# Designing a minibinder against single-stranded DNA-binding protein

The binder covers a surface of single-stranded DNA-binding protein made of beta strands and their connecting loops, where aromatic and aliphatic side chains lie among charged ones.

Target sequence: MSVNKVILVGNLGKDPELRYTASGTAVANFSLATTERYKDRDGNSQEKTEWHNIVAWRQLAEICGKYLSKGRQVYIEGKIQTRSYEDRDGNRRYITEIVADQMQMLGRPGDDNSGGGGGYQRREPHPERQERPASNNQPQQNQYEEPPFNPDDDIPF

Starting binder, 65 residues: SYEEEEKEEKLKEFKELYKIRKEWYKKYGNDEYADNITDEVMIDLLKPHFADISDEELREAIKEL

Predicted complex (target, then binder):
Amino acid sequence: MSVNKVILVGNLGKDPELRYTASGTAVANFSLATTERYKDRDGNSQEKTEWHNIVAWRQLAEICGKYLSKGRQVYIEGKIQTRSYEDRDGNRRYITEIVADQMQMLGRPGDDNSGGGGGYQRREPHPERQERPASNNQPQQNQYEEPPFNPDDDIPF
Amino acid sequence: SYEEEEKEEKLKEFKELYKIRKEWYKKYGNDEYADNITDEVMIDLLKPHFADISDEELREAIKEL
């Protein structure tokens, strides 16, 4: 017996895309950024952002598609799947996805609940109606320009 | 009979999900390389939702797309 489990806390890179089949099966896709801060050997603060491709199915997909939006912080639990293919240049490329089993909404984007100090609200259940695009909070720190990774420090094993 | 009708509905759903997932790979990968994702990759990604249908039947359904 083995374990395939992923646990992430991060922020959405874009609004989820939610689709339905004719029979009503829902599937959703979004990207999630996790950022690690550390000090390099010179004492300078550095950030490393990893992007995760999240897929959710059925009821969870509907919840994600209706209540999440770009920038929202969430807890994701799921399993990882990786497949490869060859691109047109002959390079081996990999597709890695996290199939979500659970999602919990955390602090809202633009919400100034300071770090869970104020109340007991770890998440808020929201009504199911939100077909209007959420307020577009695209934080500028949602940087797509990752810094060059440092290979000596980037892979501890 | 009932099992045949259920399988036909599952194959129809598989084809819809195949189109959706392939479209998503185009959006999030290199555009032309999304067309190079093999049917085997697509089957493997979707198979947990269609475990009662053989890979050969899923391949045949893809040919109808």
């Amino acid at each position: 017996m083995s374990v395939n489990k992923v646990i992430l806390v991060g922020n959405l890179g874009k609004d989820p895309e939610l689709r339905y089949t004719a029979s009503g099966t829902a599937v959703a896709n979004f990207s999630l950024a996790t950022t690690e801060r550390y000090k390099d050997r010179d004492g300078n603060s550095q950030e490393k952002t990893e992007w995760h491709n999240i897929v959710a199915w059925r009821q969870l997909a509907e919840i994600c598609g209706k209540y999440l939006s770009k920038g929202r912080q969430v807890y994701i639990e799921g399993k990882i799947q990786t497949r490869s293919y060859e691109d047109r240049d002959g390079n081996r490329r990999y597709i890695t996805e996290i199939v979500a089993d659970q999602m919990q909404m955390l602090g809202r984007p633009g919400d100034d609940n300071s770090g869970g100090g104020g109340g007991y609200q770890r998440r808020e259940p929201h009504p199911e109606r939100q077909e209007r695009p959420a307020s577009n909070n695209q934080p500028q720190q949602n940087q797509y320009e990752e810094p060059p990774f440092n290979p000596d420090d980037d892979i501890p094993f | 009979s009932y099992e045949e009708e259920e399988k036909e509905e599952k194959l129809k759903e598989f084809k819809e999900l195949y189109k959706i997932r392939k479209e998503w790979y185009k959006k999030y990968g290199n555009d032309e390389y999304a067309d190079n994702i093999t049917d085997e990759v697509m089957i493997d990604l979707l198979k947990p939702h269609f475990a009662d249908i053989s890979d050969e039947e899923l391949r045949e359904a893809i040919k109808e797309l």

The binder's first helix lies along target E17, R19 and T21, its second lies near target Y85, and its third meets target R83 and W57. Each round applies swaps to the running best. Every structure here, and every gain, loss or tie, is a computational estimate rather than a measurement.

## Round 1: N to M at position 30, H to G at position 49

Binder N30, in a loop, has no steady target contact, while H49 packs and hydrogen-bonds against target W57. The variant is a poorer predicted binder and is dropped. Its placement is uncertain, but glycine has no side chain to offer W57, a plausible cost.

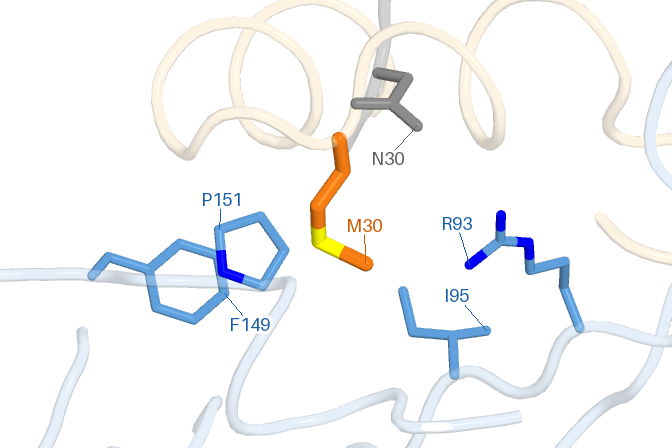
N to M at position 30 near target I95 and F149, with the old side chain gray, the new one orange and target residues blue. Each close-up shows one of several predicted models, with close polar atoms joined by dashes; the description keeps to bonds found in a majority of the models.

## Round 2: E to D at position 13, Y to N at position 28, N to M at position 30

Binder E13 touches target T21 and hydrogen-bonds to T25, Y28 rests on target K14, and N30 has no partner. The modelled interaction gets stronger, and all three swaps are kept.

D13 hydrogen-bonds to target T21, S23 and T25, so the shorter acid may fit this hydroxyl cluster better. M30 reaches target I95 and F149, while N28 only grazes the surface. Credit cannot be divided among them.

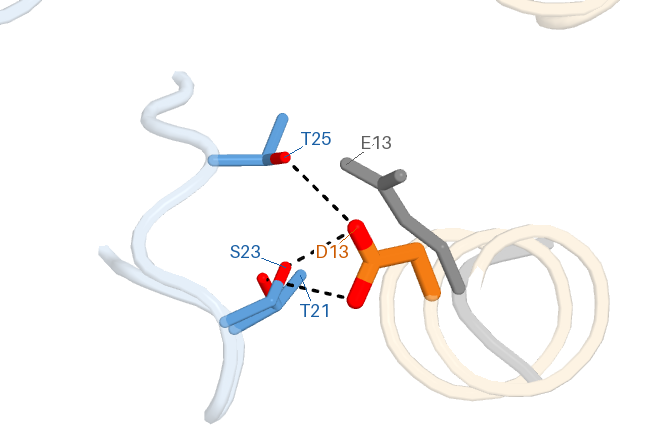
E to D at position 13, with target T21, S23 and T25.

## Round 3: Y to V at position 33

Binder Y33, in the second helix, lies against target Y85 and I95. This lone swap is predicted to improve binding and is carried forward.

Valine only brushes those residues, but binder W24, Y25 and N36 gain contacts with target N53, I95 and D87, respectively. A smaller side chain may let its neighbors settle closer.

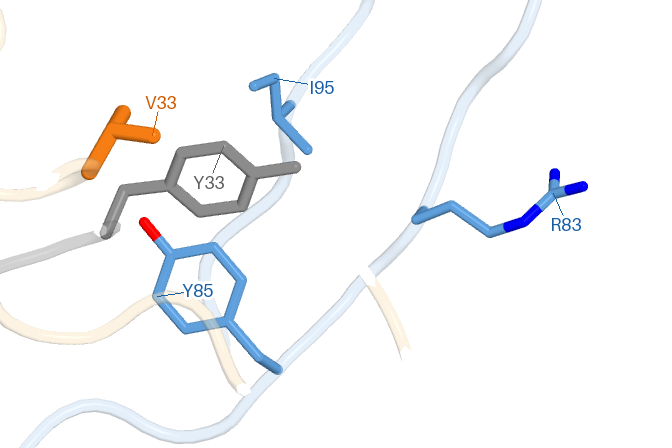
Y to V at position 33, with target R83, Y85 and I95.

## Round 4: K to Y at position 27, N to K at position 36

Binder K27 forms a salt bridge with target E17. N36 contacts target Y85 and D87 and hydrogen-bonds to R88. The result is a far poorer predicted binder, with no reliable pose, and is discarded. Tyrosine gives up the salt bridge, and lysine may be unable to replace asparagine's short polar contacts.

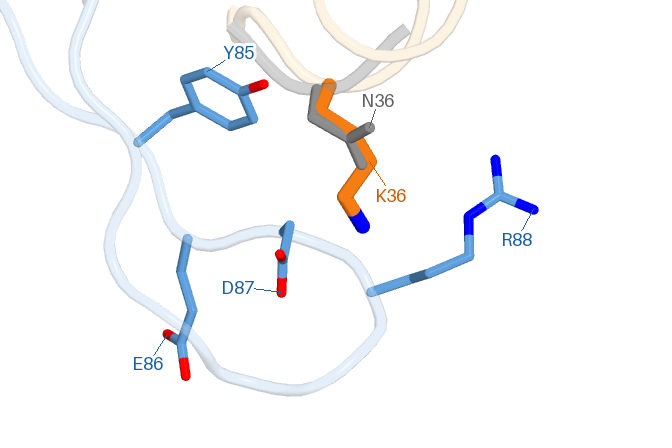
N to K at position 36, with target Y85, D87 and R88.

## Round 5: E to D at position 32, L to F at position 45

Binder E32 pairs with target R93 but sits near the like-charged D87; L45 touches target Q81. Together the swaps give a better predicted binder, the new running best.

F45 spreads across target Q81, R83, I95 and E97, whereas D32 loses the salt bridge. The ring's broader packing is the likelier source of the gain, though neither swap is tested alone.

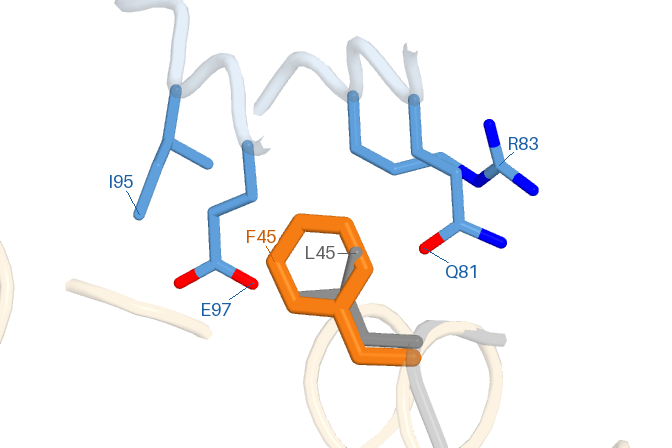
L to F at position 45, with target Q81, R83, I95 and E97.

## Round 6: W to L at position 24, K to Q at position 27, H to N at position 49

Binder W24 covers target E17, N29 and F30, K27 pairs with target E17, and H49 hydrogen-bonds to target W57. Predicted binding improves, so all three stay.

L24 nestles against target E17, R19 and N29, Q27 hydrogen-bonds to R19, and N49 still touches W57. Binder I20 gains target T21, while binder E23 loses its salt bridge to R19. Leucine may simply fit this strand surface better.

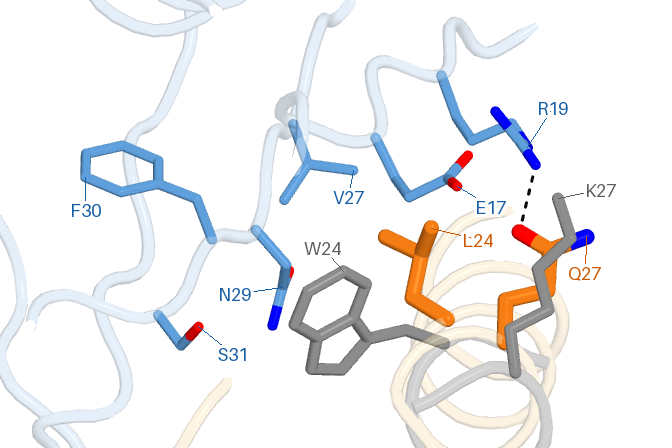
W to L at position 24 and K to Q at position 27, with target E17, R19 and N29.

## Round 7: D to E at position 13, V to L at position 33, I to L at position 37

Binder D13 holds the target's hydroxyl cluster, V33 touches target I95, and I37 grazes target Y85. The modelled interaction gets much weaker, no pose is dependable, and the swaps are dropped. Lengthening residues 13 and 33 may spoil two close fits.

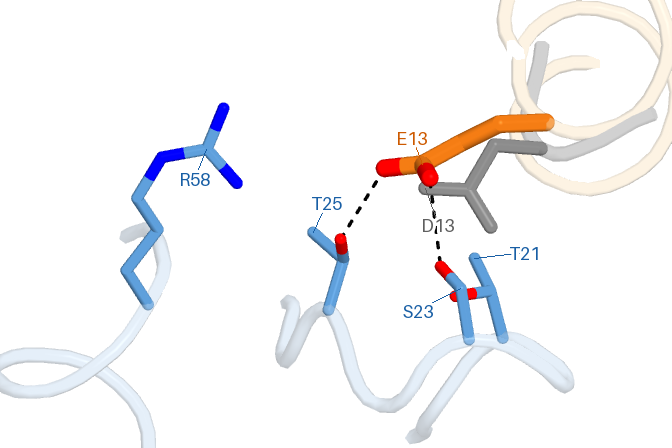
D to E at position 13, with target T21, S23 and T25.

## Round 8: Q to N at position 27, N to K at position 28, I to W at position 37

Binder Q27 hydrogen-bonds to target R19, while N28 and I37 hardly reach the target. These swaps are predicted to impair binding severely and are not kept.

N27 hydrogen-bonds to target E17, K28 bonds with target N53 and E146, and W37 skims target E97. Binder M30 loses target N53, but the contacts do not explain so large a drop.

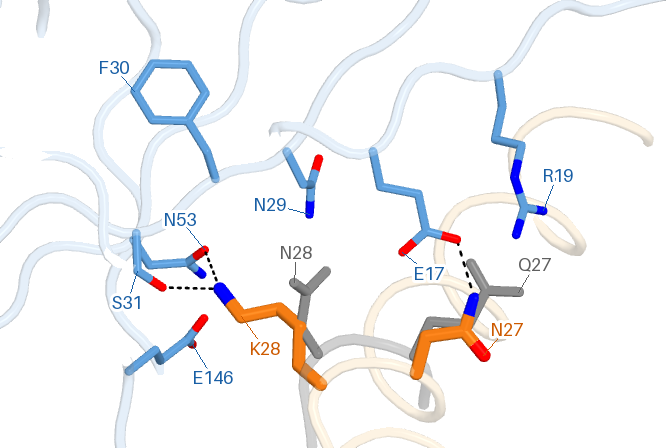
N to K at position 28 and Q to N at position 27, with target E17, R19, N53 and E146.

## Round 9: E to G at position 16, N to F at position 28

Binder E16 touches target T21 and hydrogen-bonds to the backbone of A22; N28 skims target K14, E17 and N29. Predicted binding falls sharply, with no trustworthy pose, and the running best stands. Glycine removes a hydrogen-bonding side chain and may loosen the helix.

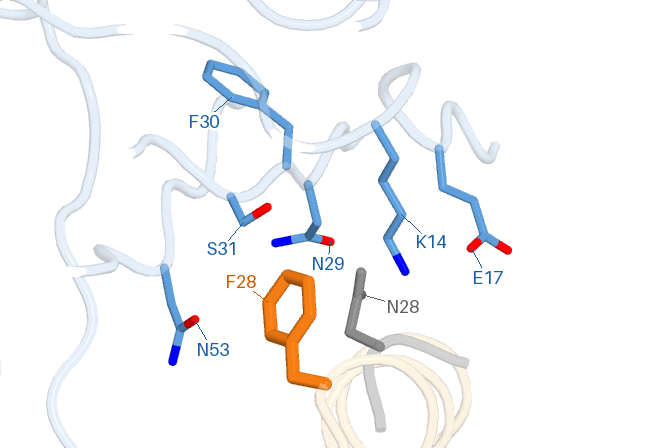
N to F at position 28, with target K14, E17 and N29.

## Round 10: E to R at position 16, L to E at position 24, D to T at position 32

Binder E16 holds target A22's backbone, L24 sits on target E17, R19 and N29, and D32 grazes target Y85 and R93. This much poorer predicted binder cannot be placed reliably and is set aside. Glutamate at 24 may be repelled by E17, and arginine cannot accept hydrogen bonds as E16 can.

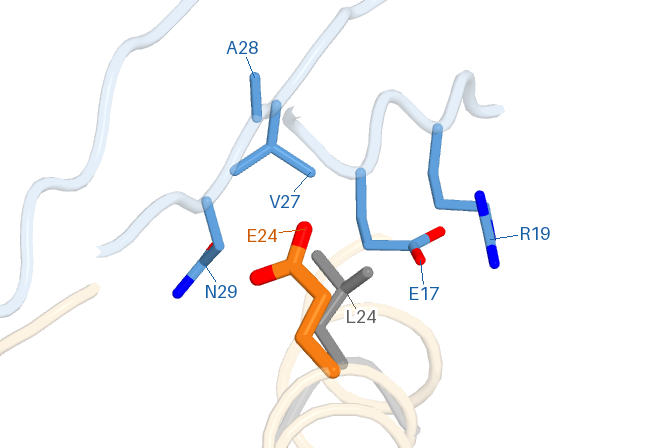
L to E at position 24, overlaid on the earlier pose, with target E17, R19 and N29.

## Round 11: V to F at position 33, N to R at position 36

Binder V33 contacts target I95, and N36 lies against target Y85 and D87. The pair greatly weakens the modelled interaction and is rejected.

F33 touches target Y85 and I95, and R36 brings its positive charge close to target R88. Binder Y25 and M30 lose their contacts with target I95 and N53, respectively, suggesting that bulk here displaces neighbors.

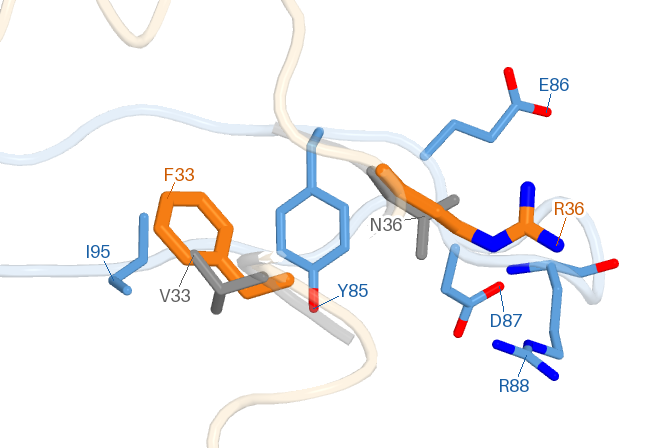
N to R at position 36 and V to F at position 33, with target Y85, R88 and I95.

## Round 12: R to P at position 21, N to I at position 28, D to I at position 32

Binder R21 touches target V55 and forms a salt bridge with E97; N28 and D32 make only glancing contact. The variant is a far poorer predicted binder, of uncertain pose, and is dropped. Proline removes the charge pair and probably disrupts the first helix.

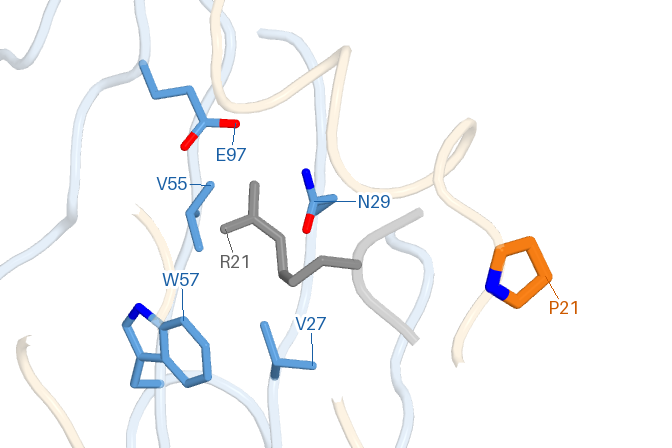
R to P at position 21, overlaid on the earlier pose, with target V55 and E97.

## Round 13: L to E at position 24, N to F at position 36, N to Y at position 49

Binder L24 meets target E17, R19 and N29, N36 meets Y85 and D87, and N49 meets W57. Binding is predicted to suffer badly, and the running best is unchanged. With no reliable pose, the acid beside E17 is again a suspect, as are both large rings.

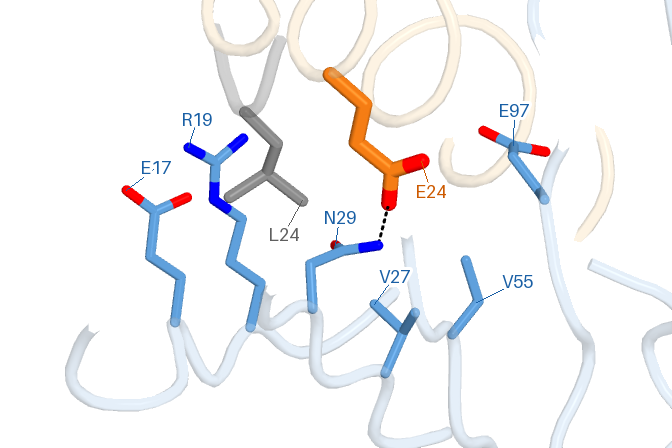
L to E at position 24, with target E17, R19 and V27.

## Round 14: Y to L at position 25, N to L at position 28, I to T at position 37

Binder Y25 lies on target I95 and hydrogen-bonds to E97, while N28 and I37 contribute little contact. The modelled interaction gets far weaker, its geometry is unresolved, and nothing is kept. Leucine lacks both tyrosine's flat ring and its hydroxyl, which may matter here.

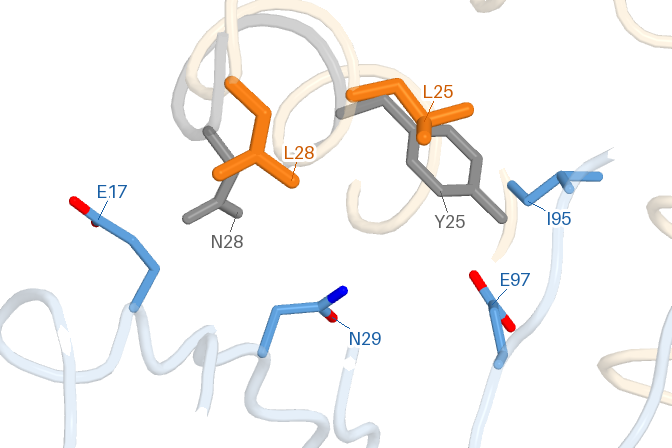
N to L at position 28 and Y to L at position 25, overlaid on the earlier pose, with target N29, I95 and E97.

## Round 15: D to N at position 13, R to V at position 21, N to V at position 36

Binder D13 bonds to the target's hydroxyl cluster, R21 pairs with target E97, and N36 touches target Y85 and D87. The swaps are predicted to impair binding heavily and are discarded. No pose is convincing, but each swap removes a charge or polar group that the interface may need.

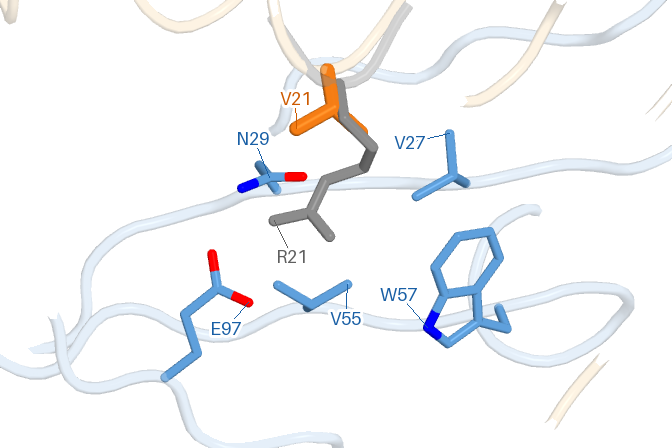
R to V at position 21, overlaid on the earlier pose, with target V55 and E97.

## Round 16: Q to K at position 27, L to M at position 58

Binder Q27 hydrogen-bonds to target R19, and L58, in the fourth helix, has no steady target contact. The variant is a better predicted binder and becomes the running best.

The restored K27 lies against target E17, though near the like-charged R19, and M58 stays out of contact. The contacts leave the gain unexplained, but round 6 may have improved despite its glutamine.

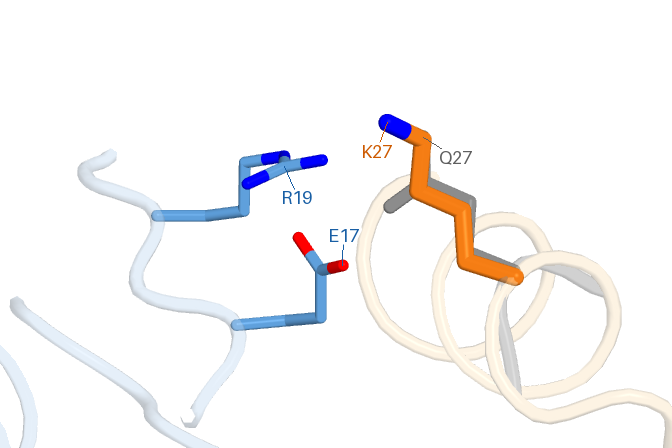
Q to K at position 27, with target E17 and R19.

## Round 17: E to R at position 5, N to G at position 49

Binder E5 has no lasting target contact, while N49 touches target W57. The modelled interaction gets weaker, so both swaps are dropped. Neither new residue holds the target, making the lost W57 contact the likelier cause, as in round 1.

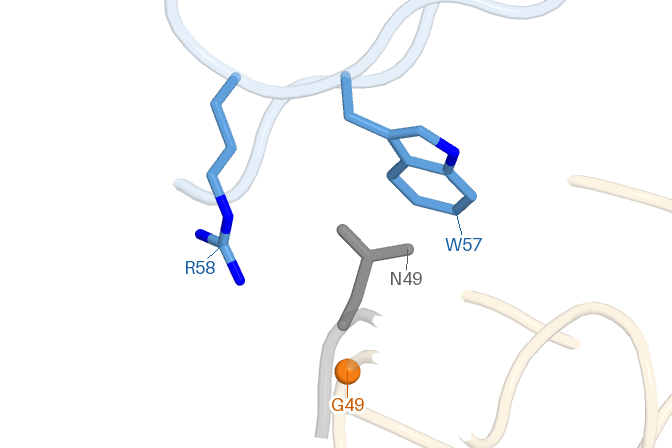
N to G at position 49, with target W57 and R58.

## Round 18: L to W at position 24, L to M at position 46, N to G at position 49

Binder L24 sits on target E17, R19 and N29, and L46 and N49 both touch target W57. This is a far poorer predicted binder, with no dependable pose, and is not kept. Restoring tryptophan's bulk while disturbing the packing on W57 may unsettle both helices.

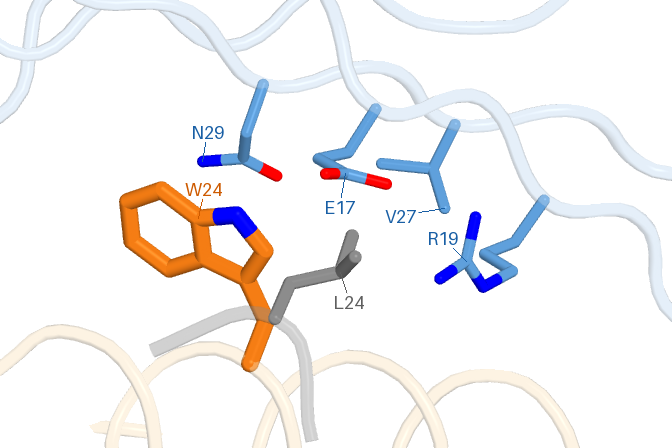
L to W at position 24, overlaid on the earlier pose, with target E17, R19 and N29.

## The resulting design

The overall best comes from round 16. It is a far better predicted binder than the start, with a confidently modelled interface.

Final sequence: SYEEEEKEEKLKDFKELYKIRKELYKKNGMDDVADNITDEVMIDFLKPNFADISDEEMREAIKEL

It differs from the start at binder D13, L24, N28, M30, D32, V33, F45, N49 and M58.

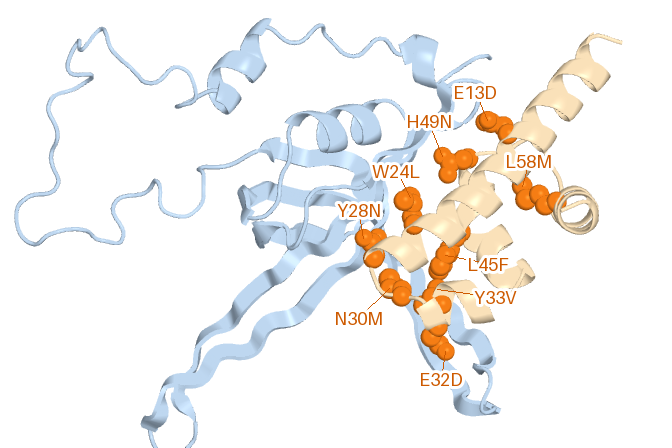
The final complex, target pale blue and binder pale orange, with changed side chains as orange spheres.

## What this target wants

Along the first helix, the predictions favor a short acid at binder position 13 for target T21, S23 and T25, glutamate at 16 for the A22 backbone, and leucine at 24 over E17, R19 and N29. Arginine at 21 and tyrosine at 25 both engage target E97.

Around target I95, they favor methionine at binder position 30, a small hydrophobic residue at 33 and an aromatic ring at 45, which joins binder V41 and D44 on target R83. Asparagine at 36 suits target Y85 and D87, while leucine at 17 and 46 and asparagine at 49 cover target W57.

The predictions disfavor glycine at binder positions 16 and 49, proline at 21, an acid at 24, bulk at 33, and large or positive residues at 36. Every replacement of binder N28 or I37 also occurs in a poorer predicted binder, despite their slight contacts. Only valine at 33 is tested alone, so the other preferences are inferences from grouped swaps.